# Mutating an antibody Fv against ribosomal protein uS10

The target is bacterial small ribosomal subunit protein uS10, its residues written without a prefix: MATKPTTKKTTKKDEVQASKVRIVVRSFDYTIIDEAAKAIVETAERNGSMVSGPVPMPTKIKKFTVNRSFFVNKDARDQYEMRTHKRLIDIKEPTPKTIESLQNLHLPGGVEVEIKMI

The starting Fv, numbered sequentially along its heavy (H:) and light (L:) chains, is: VH: QVQLVQSGAEVQKPGASVKVSCKASGYTSEIASYNWVRQATGQGLEWMGWMGVNNSLKGYAQKFQGRVTLTRNTSISTAYMELTSLRSEDTAVYYCATTGRSDSGSIFALDYWGQGTLVTVSS VL: DIQLTQSPSSLSASVGDSVTITCRASQGKDDYLAWYQQRPGKVPEVLIYAASNLASGVPSRFSGSGSGTDFTLTISSLQPEDVATYYCQKDLFFLVTFGQGTRLEIK

All structures and binding effects here are computational predictions, not experimental measurements.

## Step 1: H:S56Y + L:F93M

H:Ser56 in CDR-H2 becomes a bulky tyrosine, and L:Phe93 in CDR-L3 a flexible methionine. Neither has known contacts, because the starting Fv cannot be placed reliably on the target. Computed binding goes down. The variant's placement is equally uncertain, and the starting design remains the parent, the best so far.

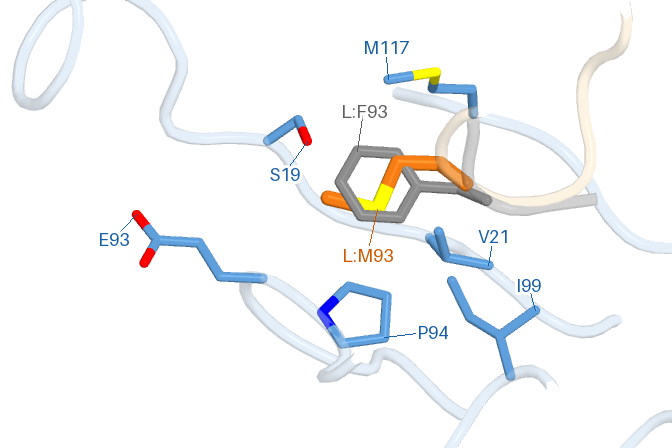
L:F93M near Ser19, Val21 and Met117, with the old side chain gray, the new one orange and target residues blue. These views use one predicted model apiece and draw its polar contacts as dashes; the discussion ignores those that don't recur across predictions.

## Step 2: H:S56G + L:L95G

Glycine removes the side chains of H:Ser56 and of L:Leu95 in CDR-L3, neither with an established partner. The variant is predicted to bind worse and is dropped. It has no dependable binding mode, so extra loop flexibility is only a possible cause.

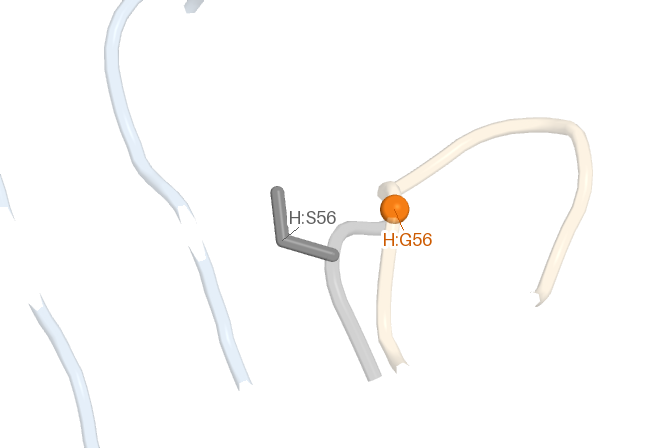
H:S56G, with the old binder laid onto the new pose and no target residue close enough to draw.

## Step 3: L:Y32S + L:F94E

L:Tyr32 in CDR-L1 and L:Phe94 in CDR-L3, whose contacts are unknown, trade aromatic rings for polar groups. The result is a poorer predicted binder, so the parent stays. Losing hydrophobic surface may matter, but no trustworthy complex supports this.

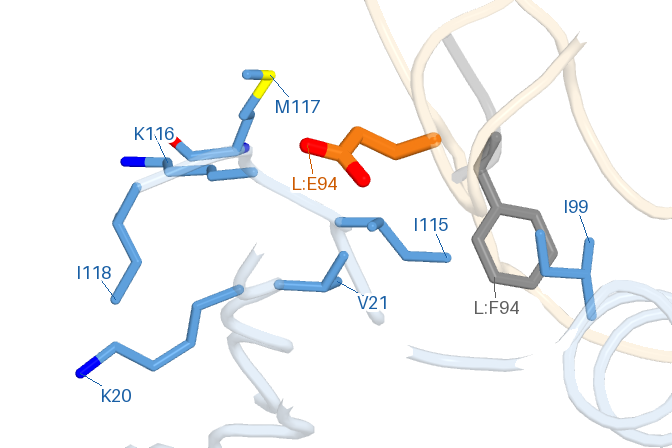
L:F94E with Val21, Ile99, Ile115 and Met117.

## Step 4: H:N54Y + H:K58T

In CDR-H2, H:Asn54 becomes aromatic and H:Lys58 loses its positive charge. Their original partners are undefined. Computed binding goes down and the pair is discarded. The Fv's position remains too uncertain to explain why.

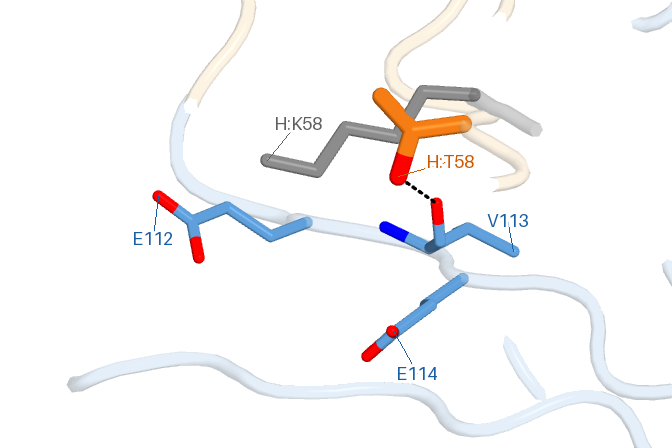
H:K58T beside Glu112, Val113 and Glu114.

## Step 5: H:S56R + H:D103G + L:F94E

These mutations add a positive charge at H:Ser56, remove a negative one at H:Asp103 in CDR-H3, and make L:Phe94 acidic. None of the old residues has assignable contacts. This combination is predicted to bind worse and is set aside, with no clear interface to interpret.

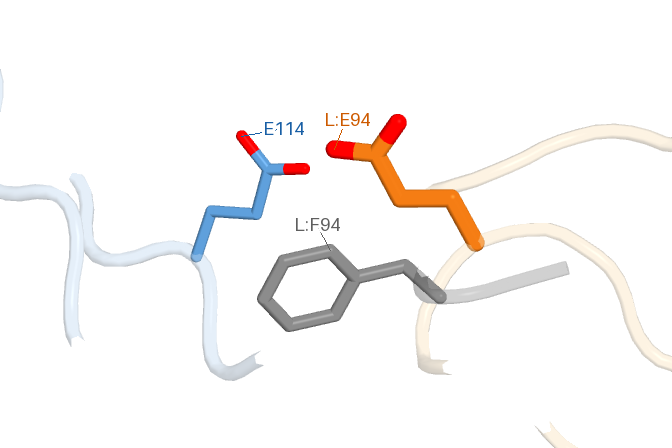
L:F94E and Glu114, with the old binder laid onto the new pose.

## Step 6: H:L57E + L:F93L

H:Leu57 in CDR-H2 becomes charged, while L:Phe93 shrinks but stays hydrophobic. What either touches in the parent is unresolved. The variant is a poorer predicted binder and is rejected. It too lacks a settled position, leaving the cause open.

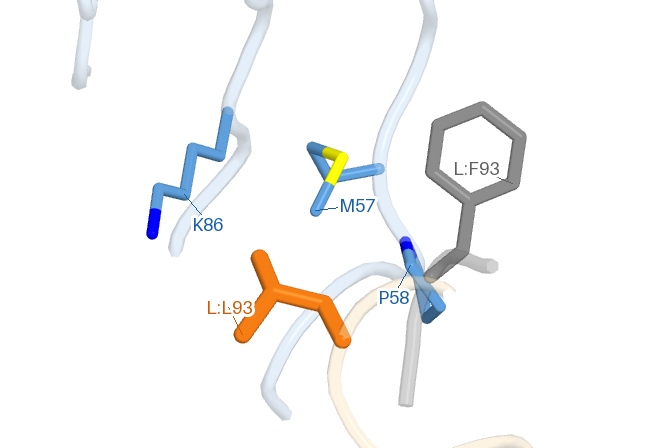
L:F93L with Met57, Pro58 and Lys86, the old binder laid onto the new pose.

## Step 7: H:N54H + L:F93N

H:Asn54 becomes histidine and L:Phe93 a small polar amide, again with no known contacts to lose. Computed binding goes up, making this the new parent.

A well-defined complex now appears. L:Asn93 hydrogen-bonds to Ser19 and rests against Val21, Pro94 and Met117, while H:His54 only grazes the loop from Leu105 to Leu107. An amide may suit this partly polar spot better than phenylalanine or the methionine and leucine tried earlier, although the gain cannot be assigned to either mutation alone.

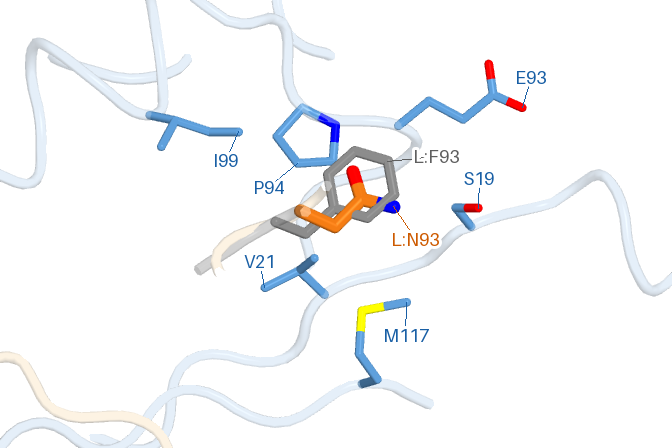
L:F93N among Ser19, Val21, Pro94 and Met117.

## Step 8: L:L92E

L:Leu92 in CDR-L3, which makes no consistent contact with the target, becomes glutamate. The mutant is predicted to bind worse, and leucine stays. The complex becomes uncertain again. Lost contacts cannot explain this, but the charge may disturb the loop that carries L:Asn93.

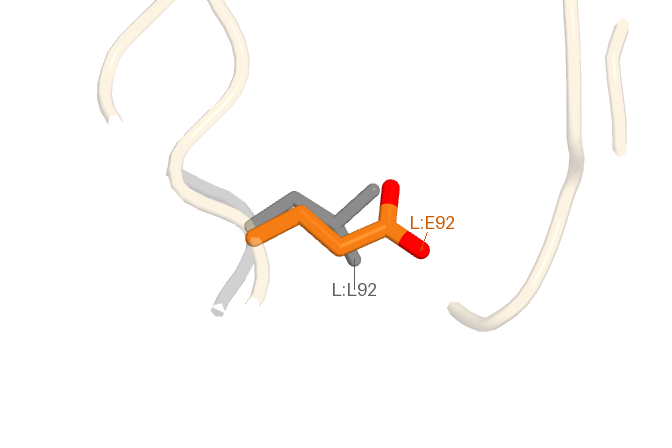
L:L92E, with no target residue near enough to be drawn.

## Step 9: L:L95F

L:Leu95 leans on Met117 in the target's last strand, and phenylalanine puts a larger, flatter group there. This is a better predicted binder and becomes the parent.

The ring lies along Ile115, Lys116 and Met117, although L:Asn93 gives up its own contact with Met117. Wider nonpolar coverage of the strand is the likely benefit, since even lysine offers a hydrocarbon stem to lie against.

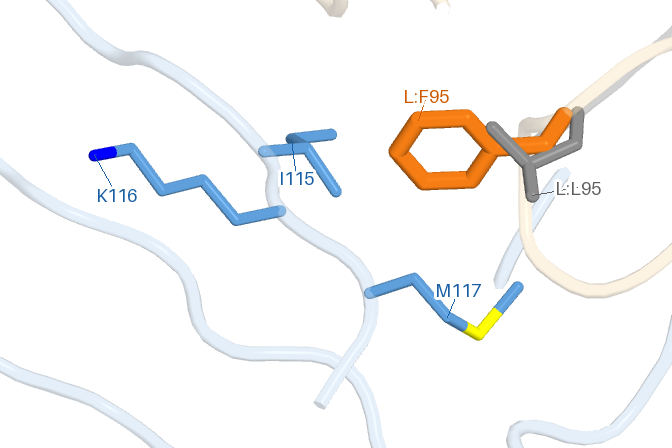
L:L95F against Ile115, Lys116 and Met117.

## Step 10: L:F94N

L:Phe94 sits among Val21, Ile99, Leu102 and Ile115, a hydrophobic patch where helix meets strands. Asparagine is smaller and polar. Computed binding goes down sharply, so the parent is kept.

The Fv can no longer be positioned with confidence. In this parent, the ring probably provides an anchor that the other contacts cannot make up for.

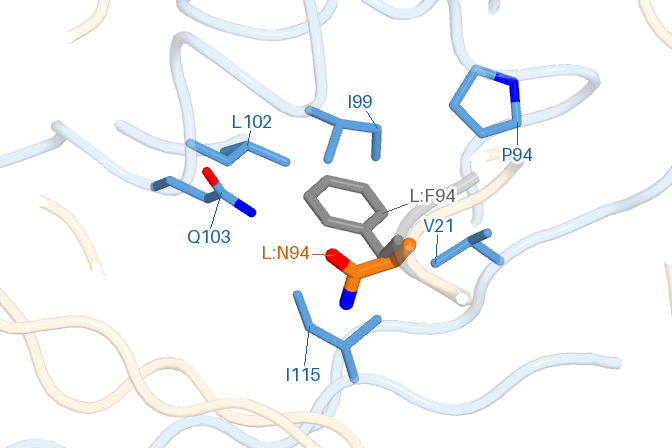
L:F94N among Val21, Ile99, Leu102 and Ile115.

## Step 11: H:W50F + L:F94I + L:F95Y

H:Trp50 in CDR-H2 touches Gln103 and Ile115, L:Phe94 fills the hydrophobic patch, and L:Phe95 covers Ile115 to Met117. The first two shrink and the third gains a hydroxyl. Together they are predicted to bind worse and are not retained.

H:Phe50 only brushes Gln103. L:Ile94 reaches Ile99, Gln103 and Ile115 but misses Val21 and Leu102, and L:Tyr95 keeps only Met117. H:Ser56 also loses its backbone pairing with Val113. Thinner packing probably outweighs the contacts gained by H:Leu57 with Gln103 and L:Asn93 with Met117.

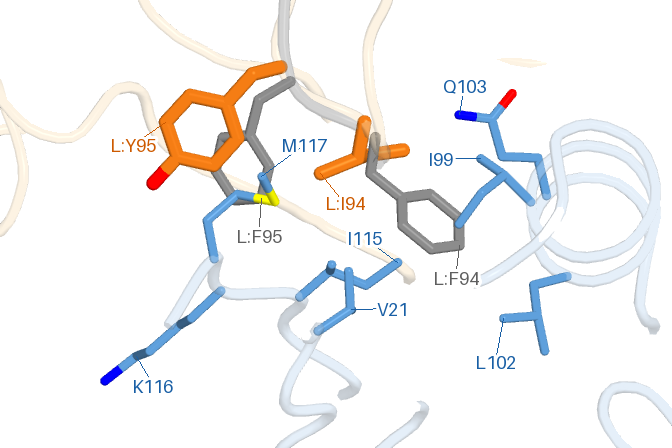
L:F94I and L:F95Y with Val21, Ile99, Leu102 and Ile115 to Met117.

## Step 12: H:L57Y + H:F108H

H:Leu57 nestles against Leu102, Val113 and Ile115, while H:Phe108 in CDR-H3 touches Pro96 and Ile99 on the helix. Both receive rings with polar atoms. Computed binding goes down, leaving the parent unchanged.

H:Tyr57 keeps leucine's partners, adds Leu107 and hydrogen-bonds to the Leu102 backbone. However, H:Asn55 loses its bond to that backbone, and H:His108 merely skims Gln103. The new bond may just replace an old one while hydrophobic contact with the helix is lost.

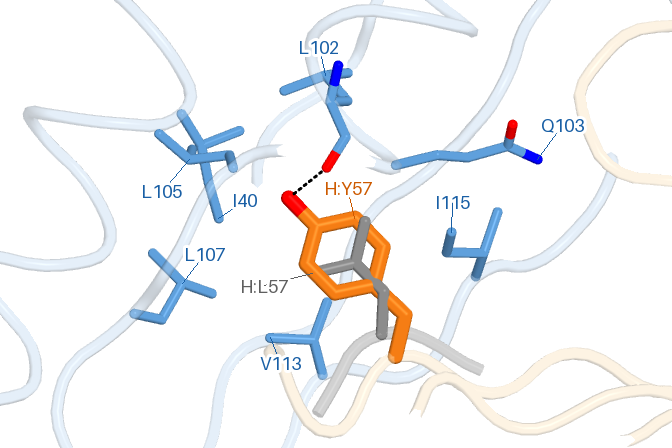
H:L57Y among Leu102, Leu107, Val113 and Ile115.

## Step 13: H:S56A + L:F94I

H:Ser56 hydrogen-bonds to the Val111 backbone and pairs its own backbone with Val113, and L:Phe94 occupies the hydrophobic patch. Alanine removes the hydroxyl and isoleucine replaces the ring. The variant is a poorer predicted binder and is dropped.

H:Ala56 makes only faint contact with Val111 to Val113, and L:Ile94 keeps just Ile99 and Ile115. Lost hydrogen bonding and reduced packing could each contribute, despite L:Leu92 now reaching Met117.

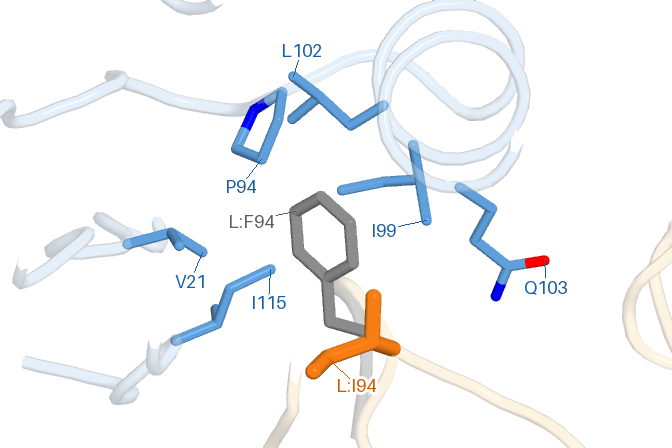
L:F94I with Val21, Ile99, Leu102 and Ile115.

## Step 14: H:S33K + L:F94L

H:Ser33 in CDR-H1, which lightly touches Gln103, becomes a long lysine. L:Phe94 in the patch becomes leucine. Computed binding is about unchanged, and the parent stays.

H:Lys33 lies against Gln103 and hydrogen-bonds to it, but L:Leu94 retains only Ile99. Elsewhere, H:Ala32 gains Gln103, H:His54 bonds to His106 and H:Leu57 reaches Leu107. Meanwhile H:Trp50 loses Gln103, H:Asn55 its bond to Leu102, and L:Tyr32 its contact with Pro96. Gains and losses appear to cancel.

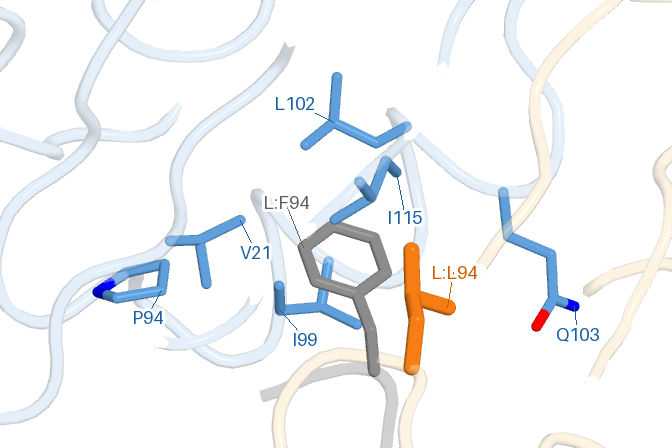
L:F94L with Ile99 and nearby Val21, Leu102 and Ile115.

## Step 15: H:A32T + H:G52A + H:S104F

H:Ala32 in CDR-H1 grazes Gln103 and Asn104, while H:Gly52 in CDR-H2 and H:Ser104 in CDR-H3 have no regular partners. All three grow larger. The variant is predicted to bind better and takes over as parent.

The new side chains explain little, as only H:Ala52 touches the target, lightly, at Gln103. Around them, H:His54 gains Asn104, H:Ile107 gains Ile99 and L:Phe94 gains Pro94. H:Trp50 loses Ile115, H:Phe108 loses Ile99, and H:Ser56 no longer pairs backbone to backbone with Val113. The benefit may come indirectly through loop shape, with no single mutation identifiable as its source.

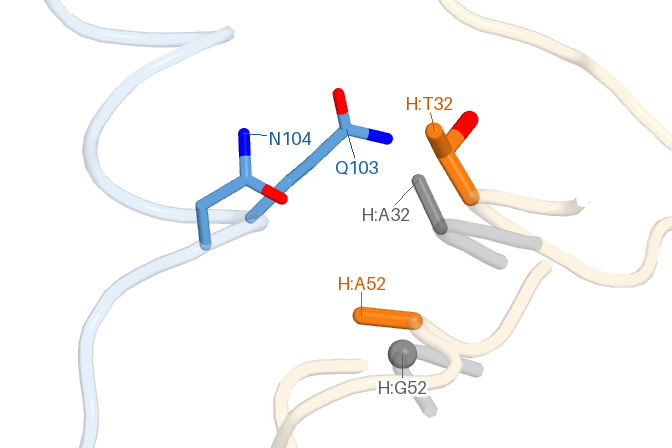
H:A32T and H:G52A near Gln103 and Asn104.

## Step 16: H:N55F + H:K58N + L:F95I

H:Asn55 hydrogen-bonds to the backbone of Leu102, Gln103 and Leu105 at the helix end and touches Leu107. H:Lys58 pairs its backbone with Val113 and Ile115 and lies against Glu114, while L:Phe95 covers Ile115 to Met117. They become phenylalanine, asparagine and isoleucine, respectively. Computed binding goes down steeply, and all three mutations are discarded.

No reliable complex remains. Phenylalanine cannot reproduce the amide's hydrogen bonds, asparagine removes a positive charge beside an acidic strand, and isoleucine offers less surface than a ring. Any of these could contribute.

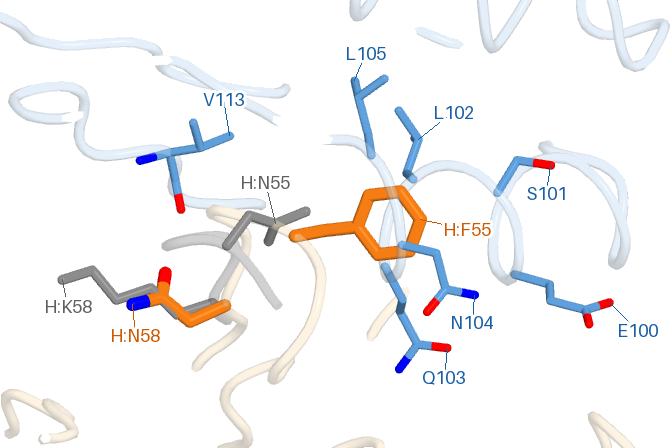
H:N55F and H:K58N with Glu100 to Leu105 and Val113, the variant laid onto the earlier design's pose.

## Step 17: H:S56T + L:F94N

H:Ser56 hydrogen-bonds to the backbone of Val111 and Val113, and threonine adds a methyl beside its hydroxyl. L:Phe94, now touching Val21, Pro94, Ile99 and Ile115, becomes asparagine. The result is a better predicted binder, and both mutations are kept.

H:Thr56 preserves the hydrogen bonds and adds contact with Glu112. L:Asn94 holds on to Ile99 and hydrogen-bonds to Gln103. H:Ala52 and H:Asn55 settle against Gln103 and H:Trp50 regains Ile115, while H:Ile107 leaves Pro96 and Ile99.

Alone, L:F94N sharply lowered computed binding in step 10. Here, H:Thr56 and the mutations from step 15 may hold the Fv well enough for a polar contact to replace the ring. Whether asparagine helps or is merely tolerated remains unresolved.

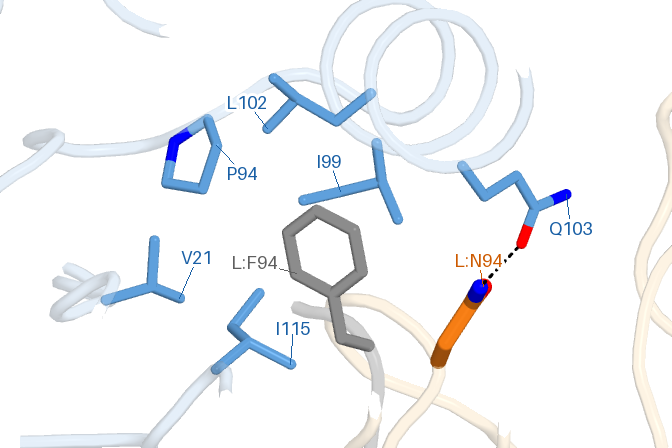
L:F94N with Ile99, Gln103 and nearby Val21 and Ile115.

## The best design

The best design carries H:A32T + H:G52A + H:N54H + H:S56T + H:S104F + L:F93N + L:F94N + L:L95F. It is predicted to bind far better than the start, with a confidently modelled interface.

Its sequence is: VH: QVQLVQSGAEVQKPGASVKVSCKASGYTSEITSYNWVRQATGQGLEWMGWMAVHNTLKGYAQKFQGRVTLTRNTSISTAYMELTSLRSEDTAVYYCATTGRSDFGSIFALDYWGQGTLVTVSS VL: DIQLTQSPSSLSASVGDSVTITCRASQGKDDYLAWYQQRPGKVPEVLIYAASNLASGVPSRFSGSGSGTDFTLTISSLQPEDVATYYCQKDLNNFVTFGQGTRLEIK

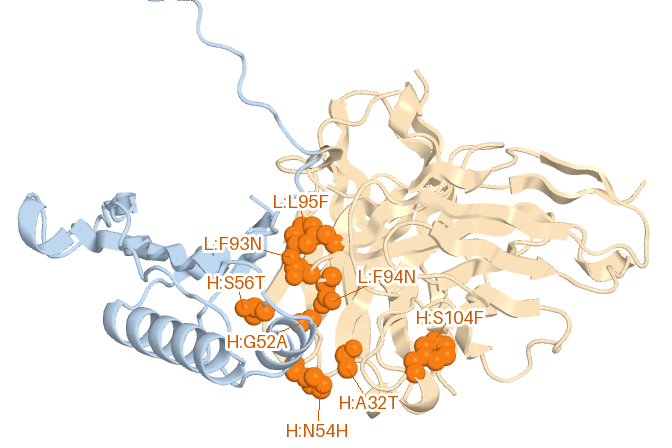
The whole final complex, target pale blue and binder pale orange, with side chains that differ from the start as orange spheres.

## What uS10 wants from a binder

The predictions favor a binder that grips both the target's last strand and the neighboring helix, chiefly through CDR-H2 and CDR-L3.

In CDR-H2, they favor an amide at H:55 to bond with the backbone at the helix end, and a small hydroxyl side chain at H:56, with threonine in the best design. H:Trp50 and H:Leu57 supply hydrophobic bulk between Gln103 and Ile115. H:Lys58 pairs with the strand backbone and forms a salt bridge to Glu112, while framework residues H:Tyr60 and H:Gln65 meet Glu114.

In CDR-L3, phenylalanine at L:95 has the clearest support, having raised computed binding on its own. Leucine is preferred to glutamate at L:92, and a compact asparagine at L:93 fits beside Val21, Ile99 and Met117. Position L:94 depends on context: the earlier parent favors phenylalanine, whereas the best design accommodates an asparagine bonded to Gln103.

The predictions argue against an acid at L:92 and against removing the L:94 ring without support elsewhere. Losing hydrogen bonds at H:55 or H:56, or replacing H:Trp50 or L:Phe95, also looks unfavorable, though that evidence comes only from combined mutations.